# Interface mutations in a minibinder against a DUF6602 domain-containing protein

The target was a bacterial DUF6602 domain-containing protein.

Target sequence: MEQASAEMSSEYTRIQRRTKEDSGTAGDQGEENWAELLENWLPSNFHIVTKGRIIGHDGKTSPQIDVLVLKSSYPRRLLSKKLYLAAGVLAAFECKNTLKANHIKEAVCTSKIVKSLAEVRSGTPFKELHSPIIYGVLAHSHSWKEANSTPIKNIQNKVTEEDKRLVTHPSQSIDLLCVADLGTWSLFKYTYVDMGEPKYNSGLKGTPMSGYVGFTNKTSGQGEGFTPIGSLIFNLSQRLAWESPEIRSLADYYRCTNLSGVGEGSMRSWSSAIYSNYVREKVERGNYSEFKSWDEWASQFFTS

Starting binder sequence: MALKEENVVYVPWKREKDGKEENVDAYFFWPPGADPKYADVIVINEKGKVEFHRANEQELRVLEEALR

The two are predicted to dock like this:
């Protein structure tokens, strides 16, 4: 297991050196670095493409997306067309050389568009809280470089603030934000469970919760085998496993490593009315017997 | 009281941290077929603060009691 962490640390060093050497180059080099990372650490039968658009079954399209992860089943003849059917898309990423605060706002807006192209699912907490398409931001660095700056706090506050301001349903939120020299923020969603004798969180039963958890150099200890890109691969692989049973063994393997790091964050509540009546009735009663699938229970620690 | 599913265990727990007691919800999970000592834990307190980490010694004792 330590071999995976060592290989990730080596790749992190190479990517950081390469970014500095190419700092004067246009953003094309940045997204190719991210595409290469994903190709190296995701299953080889997933397809990684750049500069494509997503098209929904109603013909609406996304803006151009810097990096897309496509299902292994995606038709080979369509891989080069740069217009990708939403049903074949697993993940979509915007890439930035230097993350700025306005990029987080833009990413939330784009996430809503991208996820509006995907199938609307119902019947379980997982299906109703999650789009089939993962959306995130991959940045090499950030703009908060002054000596008294608080970049971790600033990013945490900004992503939470824009989510609260712009997102009207938990399925719309950006899922991942990686800043390669700082950390990875992952969106956790949770349906509060009130089975048995809950003595302190009464009144929260069936309440949907969501919040960003930052796995950062501060929380994980630099030089302890942690890297922001390792945490990205961990978090992304766990989410891909929710949708793709074929990756679950690899995702479990990554869980046995130290790639994730240590995360901290805060959750906020949603009205249970964001669920369909069927799901709301079950979760408010604490009846989870119908939700005993791998994706439901594995995801409840990252999502509810 | 604990909720158990295949490789997920929910434990409401009163933990001590920095000399203070607090109520938390702890969710333990580990890969199927792996040793539970490799469990990750998500800890959520009454104020909605969330932590994610590999279960520490105290948390593993809580998990072991829940699995008995």
């Amino acid at each position: 297991m330590e071999q995976a962490s060592a290989e990730m640390s080596s790749e992190y060093t190479r990517i950081q050196r390469r970014t500095k050497e190419d700092s004067g180059t246009a953003g094309d080099q940045g997204e190719e670095n991210w595409a290469e990372l994903l190709e190296n650490w995701l299953p080889s039968n997933f397809h990684i493409v750049t500069k494509g658009r997503i098209i929904g079954h109603d013909g609406k399209t996304s803006p151009q997306i810097d990096v897309l992860v496509l299902k292994s089943s995606y038709p080979r003849r369509l891989l080069s067309k740069k217009l990708y059917l939403a049903a074949g898309v697993l993940a979509a990423f915007e890439c930035k050389n230097t993350l700025k605060a306005n990029h987080i706002k833009e990413a939330v807006c784009t996430s809503k568009i991208v996820k509006s192209l995907a199938e609307v699912r119902s019947g379980t907490p997982f299906k109703e809280l999650h789009s089939p398409i993962i959306y995130g931001v991959l940045a090499h660095s950030h703009s908060w470089k002054e000596a008294n700056s608080t970049p971790i706090k600033n990013i945490q506050n900004k992503v939470t603030e824009e989510d609260k301001r712009l997102v009207t349903h938990p399925s719309q939120s950006i899922d991942l934000l990686c800043v390669a020299d700082l950390g990875t923020w992952s969106l956790f969603k949770y349906t509060y469970v009130d089975m048995g004798e809950p003595k302190y969180n009464s009144g929260l039963k069936g309440t949907p919760m969501s919040g960003y958890v930052g796995f950062t150099n501060k929380t994980s200890g630099q030089g302890e085998g942690f890297t922001p890109i390792g945490s990205l691969i961990f978090n992304l692989s766990q989410r891909l496993a929710w949708e793709s049973p074929e990756i679950r063994s690899l995702a479990d393997y990554y869980r046995c490593t130290n790639l994730s790091g240590v995360g901290e964050g805060s959750m906020r509540s949603w009205s249970s009315a964001i669920y369909s009546n069927y799901v709301r009735e079950k979760v408010e009663r604490g009846n989870y017997s119908e939700f005993k699938s791998w994706d439901e229970w594995a995801s409840q620690f990252f999502t509810s | 009281m604990a909720l158990k599913e295949e490789n997920v265990v929910y434990v409401p727990w009163k933990r001590e941290k920095d000399g203070k007691e607090e109520n938390v919800d702890a969710y333990f999970f580990w890969p199927p077929g792996a040793d539970p000592k490799y469990a990750d834990v998500i800890v959520i307190n009454e104020k909605g603060k969330v932590e994610f980490h590999r279960a520490n010694e105290q948390e593993l004792r809580v998990l072991e009691e829940a699995l008995r």

All structures and binding outcomes were computed from models of the complex, and none was measured.

## The binder's strands and flanking loops

With E5K+D40G+K49Y, the binder was predicted to rank far below the starting design. Binder Glu5 and Asp40 had formed salt bridges with target Lys292 and Arg255, respectively, whereas Lys49 had only grazed the target. The variant could not be placed reliably. Losing both acidic partners was a plausible cause, although the mutations were not separated.

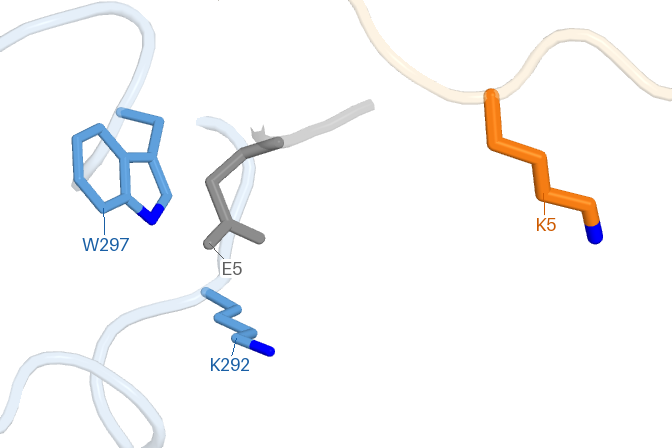
E5K laid onto the earlier pose near target Lys292 and Trp297, with the old side chain gray, the new one orange and target residues blue. In every panel, a dashed line is a polar contact in that particular model; the description keeps to bonds found in a majority of the models.

The modelled effect of W13F+F52H was strongly unfavorable for binding. Binder Trp13 had made little contact, but Phe52, on strand 4, had nestled among target Phe188, Phe215, Phe234 and Phe302. No dependable pose emerged, and the more polar histidine may have suited this aromatic cluster poorly.

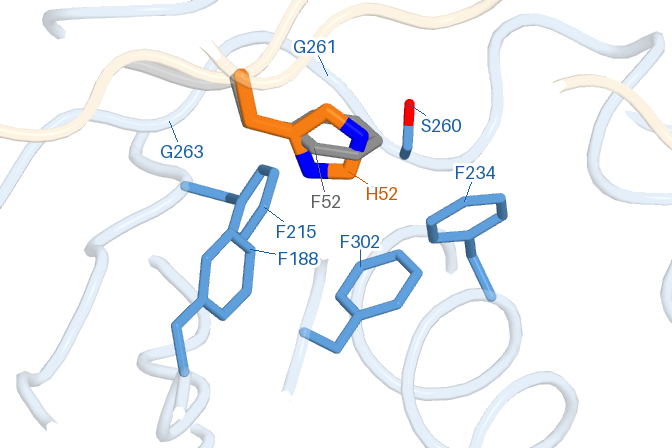
F52H laid onto the earlier pose among target Phe188, Phe215, Phe234 and Phe302.

Relative to the starting design, W13F+I44L was expected to bind far worse. Binder Ile44, on strand 3, had rested against target Tyr190, and binder Trp13 had brushed target Tyr200. The variant's placement was uncertain, and these contacts did not explain so large a loss from conservative mutations.

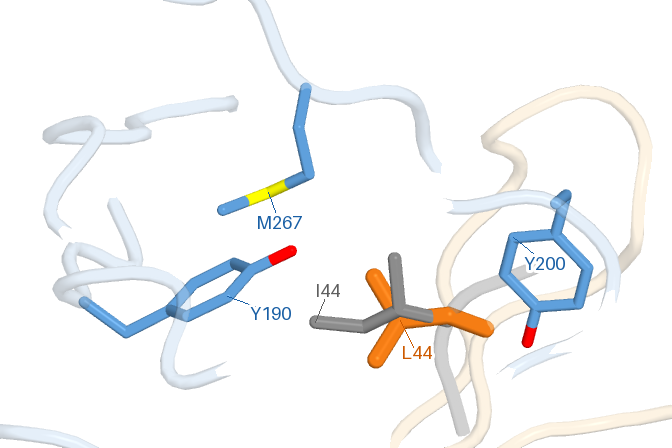
I44L with target Tyr190, Tyr200 and Met267.

The sequence containing V24A+P31Q+V50A bound far more loosely in the prediction. It adopted a different pose, in which binder residue 31 left target Asp252 and Arg255 for Leu204, and binder Ala24 had no steady partner. Binder residue 50 lost its backbone hydrogen bond to target Gly265 and only skimmed Gln300, suggesting that the pairing between binder and target strands had been disrupted.

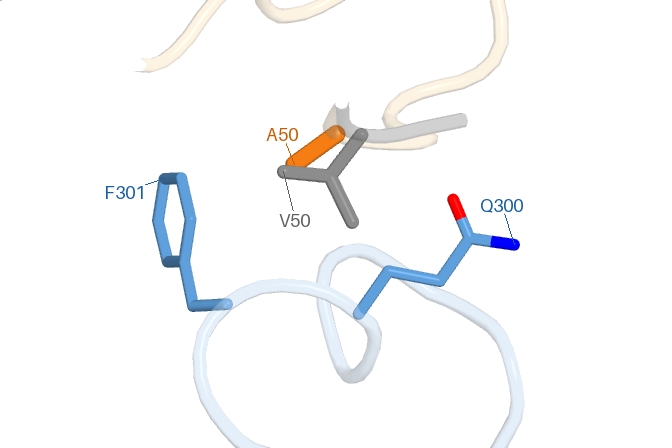
V50A near target Gln300 and Phe301, with the old binder laid onto the new pose.

The computed result for I42L+V50T+F52W was much poorer binding. Binder Ile42 and Phe52 had shared target Phe188, while binder Val50 had lain along target Gly265, Ser266 and Met267. No trustworthy pose was found; crowding by tryptophan or the added polarity of threonine may have contributed.

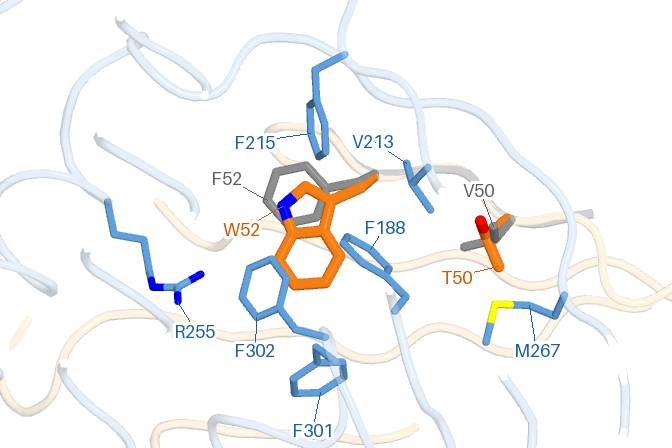
F52W+V50T laid onto the earlier pose near target Phe188, Phe215, Met267 and Phe302.

Carrying P12F+N23V, the binder was predicted to attach far less firmly. Its Pro12 and Asn23, on strands 1 and 2, had both leaned on target Tyr200. Without a reliable pose, it remained unclear why more hydrophobic side chains fared badly beside this ring.

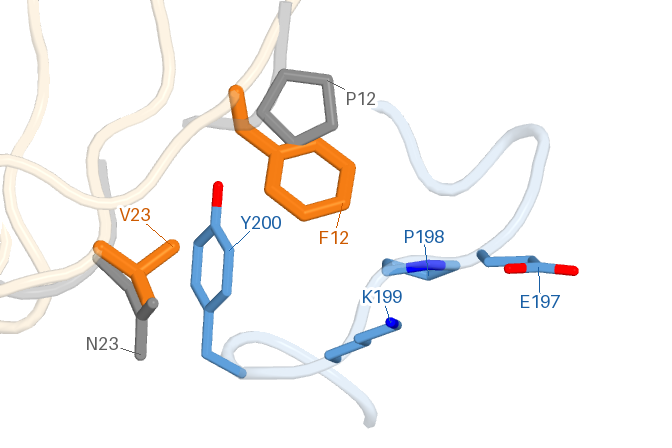
P12F+N23V laid onto the earlier pose beside target Glu197 through Tyr200.

With Y27N+F28Y+D40V, the binder ranked below the starting design in predicted binding. Binder Tyr27 had hydrogen-bonded to target Tyr190, but in the shifted pose its replacement met target Phe302 instead. Binder Val40 could not retain the salt bridge to target Arg255, and binder residue 28 had no steady contact before or after. Either lost polar interaction could have mattered.

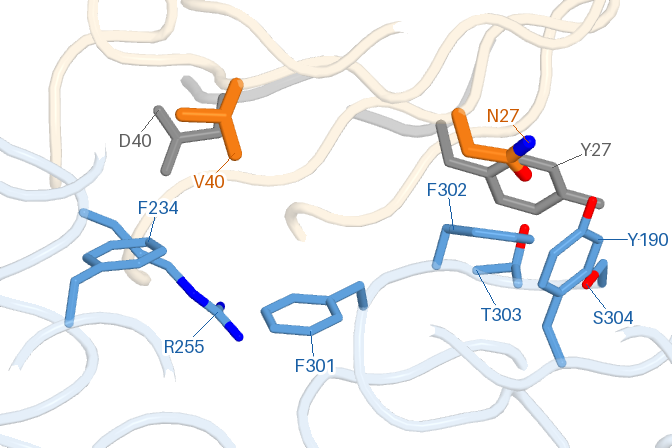
Y27N+D40V with target Tyr190, Arg255, Phe301 and Phe302.

The predicted effect of P31Y+H53I on binding was highly unfavorable. Binder Pro31 had sat in a loop against target Asp252 and Arg255, and binder His53 against target Val262. The variant had no convincing pose, so crowding by the bulky tyrosine remained a conjecture.

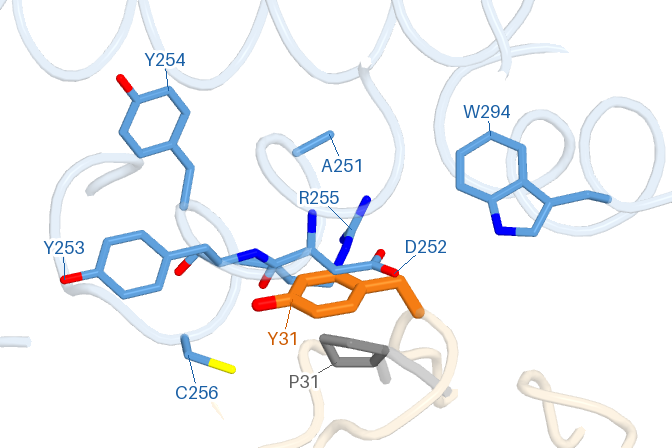
P31Y laid onto the earlier pose near target Asp252, Arg255 and Trp294.

Relative to the starting design, still the best design so far, E5Q+D25W+F52I was modelled as binding worse. Binder Gln5 lost the salt bridge to target Lys292, while binder Trp25 gained a hydrogen bond to target Tyr192. Binder Ile52 kept the backbone bond to target Gly263 but, of the four phenylalanines, reached only Phe215. Isoleucine probably filled the cluster less completely.

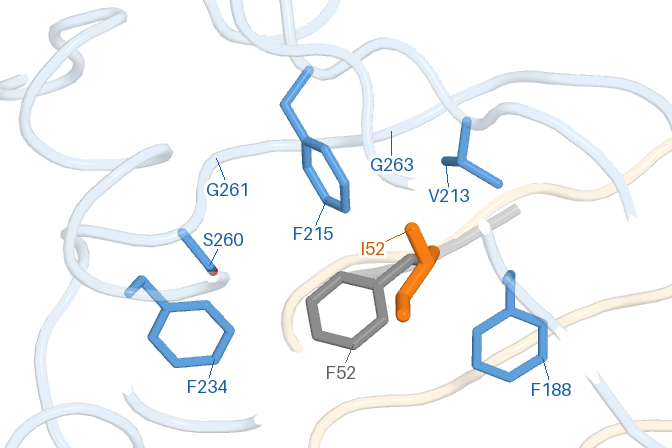
F52I with target Phe188, Val213, Phe215 and Gly263.

The sequence containing P31A+P32K was predicted to bind more tightly and became the best design so far. Binder Ala31 stayed against target Asp252 but no longer lay against Arg255, and binder Lys32 only grazed Asp252, as proline had. The pose shifted, bringing binder Phe52 against target Ser260. Removing two rigid prolines may have let the loop settle differently, as no new salt bridge accounted for the gain.

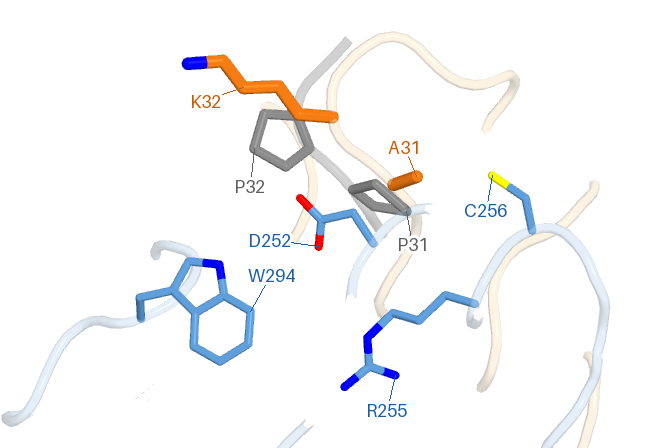
P31A+P32K with target Asp252, Arg255, Cys256 and Trp294.

## The surface around target Tyr192, Tyr200 and Met267

On balance, A2Q+P12D+N23V left predicted binding about the same and was not carried forward. Binder residue 2 still had no steady partner, Asp12 lost the contact proline had made with target Lys199, and binder Val23 stayed against target Tyr200. Valine was thus tolerated at position 23, at least in this background.

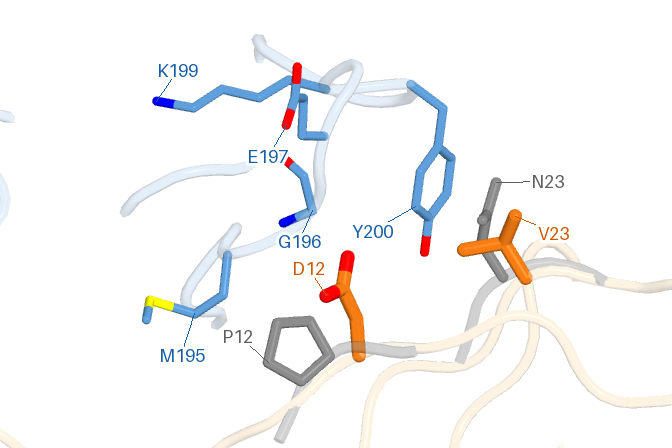
P12D+N23V with target Glu197, Lys199 and Tyr200.

Carrying D25R+I44E, the binder was expected to attach less firmly than the best design so far. Its residue 25 moved from target Tyr200 to Tyr192, and its residue 44 exchanged nonpolar contact with target Tyr190 for a hydrogen bond. The salt bridge to target Arg255 also disappeared. One hydrogen bond may not have repaid the cost of placing a charge against this aromatic surface.

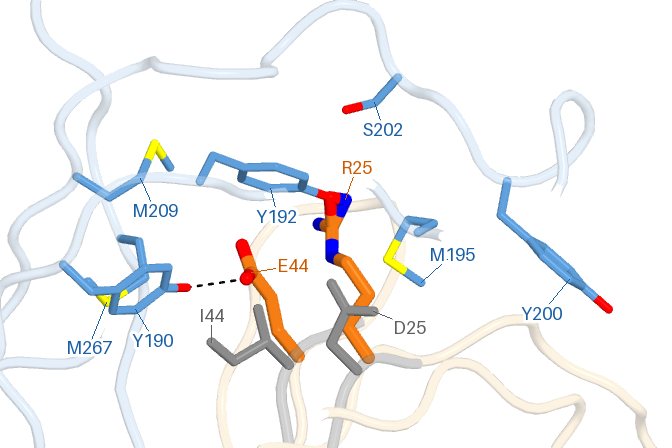
D25R+I44E with target Tyr190, Tyr192 and Tyr200.

With D25H+I44L+G48L, the binder ranked above the best design so far in predicted binding, and all three mutations were kept. Binder Leu48 preserved glycine's backbone bond to target Met267 while adding side-chain contact with target Leu204, Met209 and Met267. Binder Leu44 reached target Tyr192 and Met267, and both it and His25 hydrogen-bonded to target Tyr200. Covering this hydrophobic patch plausibly outweighed the loss of the Arg255 salt bridge. I44L had earlier fared badly alongside W13F, so its value may have depended on context.

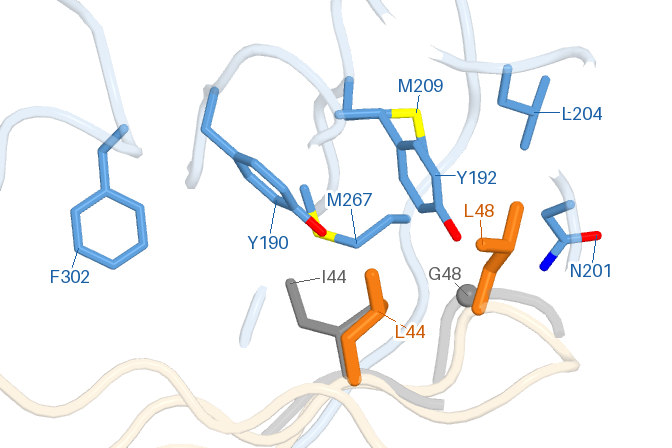
I44L+G48L with target Tyr192, Leu204, Met209 and Met267.

The computed effect of A31R+V50H was severely unfavorable for binding. Neither new side chain held a steady contact, so the binder lost these positions' hold on target Asp252 and the Gly265–Met267 strand. Binder His25 also lost its hydrogen bonds to target Tyr200. Every replacement of binder Val50 had now accompanied a large loss, suggesting a close fit for valine, although none was tested alone.

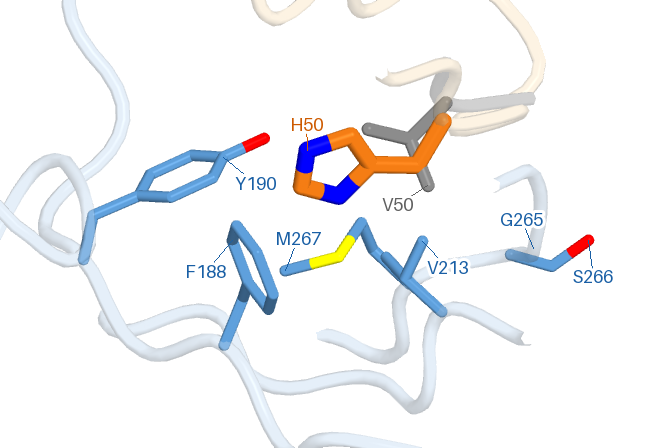
V50H with target Val213, Gly265, Ser266 and Met267.

Relative to the best design so far, H25R+L48G was predicted to bind worse. Binder Arg25 again met target Tyr192 instead of Tyr200. Binder Gly48 kept its backbone bond but had no side chain to cover the hydrophobic patch, and Leu44 lost contacts with both target tyrosines. Leu44 alone therefore seemed insufficient for the earlier gain.

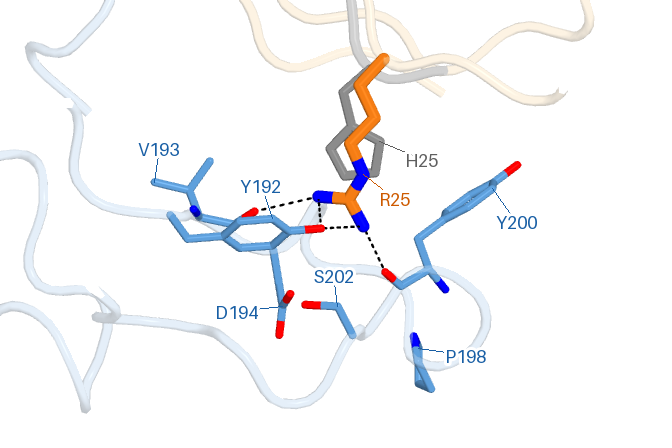
H25R with target Tyr192, Asp194 and Tyr200.

## The target loops around Met195, Phe291 and Ser299

The sequence containing E5G+Y10W bound more tightly in the model and became the best design so far. On binder strand 1, Tyr10 had contacted target Met195, whereas Trp10 spanned Val193, Met195, Gly196 and Phe291. Binder Leu3 and Val8 also reached Phe291, while binder Gly5 gave up the salt bridge to target Lys292. The larger ring probably helped by bridging two target loops, though glycine's flexibility may also have contributed.

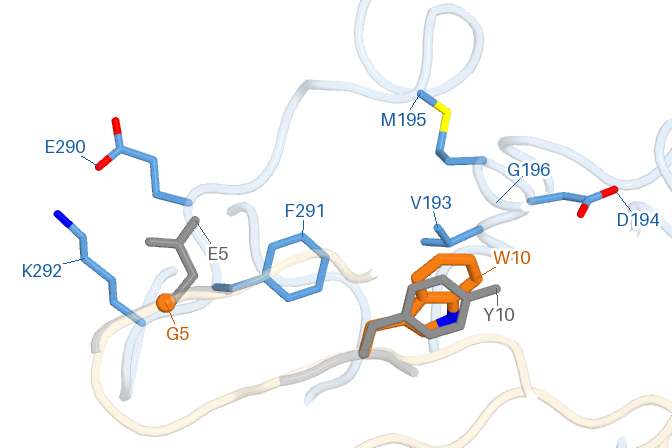
E5G+Y10W with target Val193, Met195, Phe291 and Lys292.

The overall prediction for F29E+A31K was essentially unchanged binding, and the pair was not retained. Binder Glu29 traded phenylalanine's contact with target Gln300 for a salt bridge to Arg255 and a hydrogen bond to the Ser299 backbone. Binder Lys31 lay against target Asp252 without forming a salt bridge. The polar gains may merely have offset the lost packing and the cost of stripping water from charged groups.

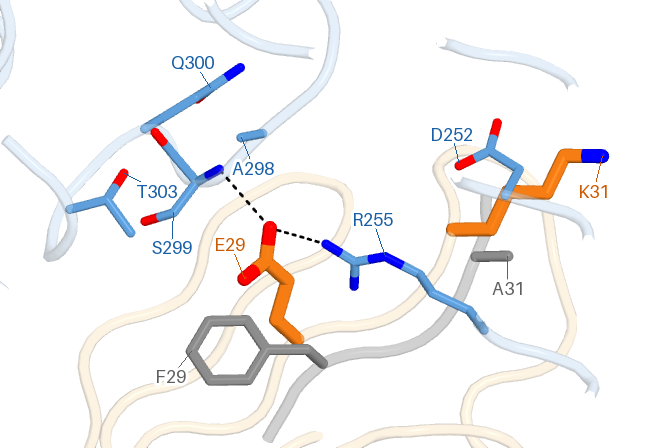
F29E+A31K with target Asp252, Arg255, Ser299 and Gln300.

## The interface as a whole

The best design overall carried E5G+Y10W+D25H+P31A+P32K+I44L+G48L. It was predicted to bind far better than the starting design, and its interface was modelled with confidence.

Final binder sequence: MALKGENVVWVPWKREKDGKEENVHAYFFWAKGADPKYADVIVLNEKLKVEFHRANEQELRVLEEALR

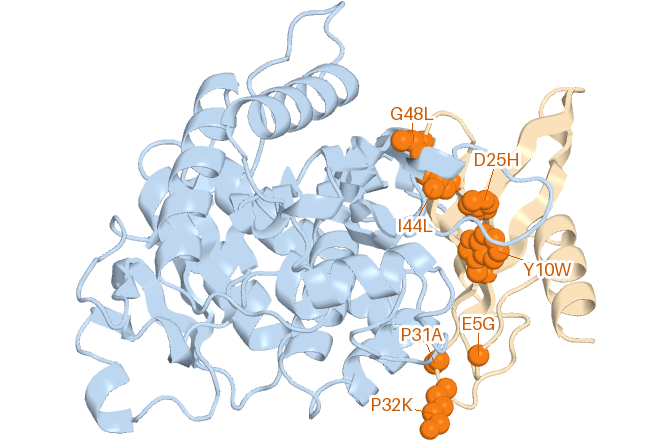
The final complex, with the target pale blue, the binder pale orange and side chains that differ from the start as orange spheres.

The predictions favored a binder whose strand 4 paired through backbone hydrogen bonds with target Gly263, Gly265 and Met267. Along that strand, they favored phenylalanine at position 52 for the aromatic cluster, valine at 50, and leucine at 48 for the patch of target Leu204, Met209 and Met267. Elsewhere on the binder, they favored a nonpolar residue at 44, histidine at 25 beside target Tyr200, a large aromatic ring at 10, and a loop without prolines at 31 and 32. The salt bridges appeared more negotiable: the one to target Lys292 was lost during an improvement, and the one to Arg255 lapsed during another, though it was present in the final model.

The same predictions argued against replacing binder Phe52 or Val50, and against arginine at 25 or glutamate at 44. Because every variant combined mutations, these preferences were inferred from groups of changes and were not established for single positions.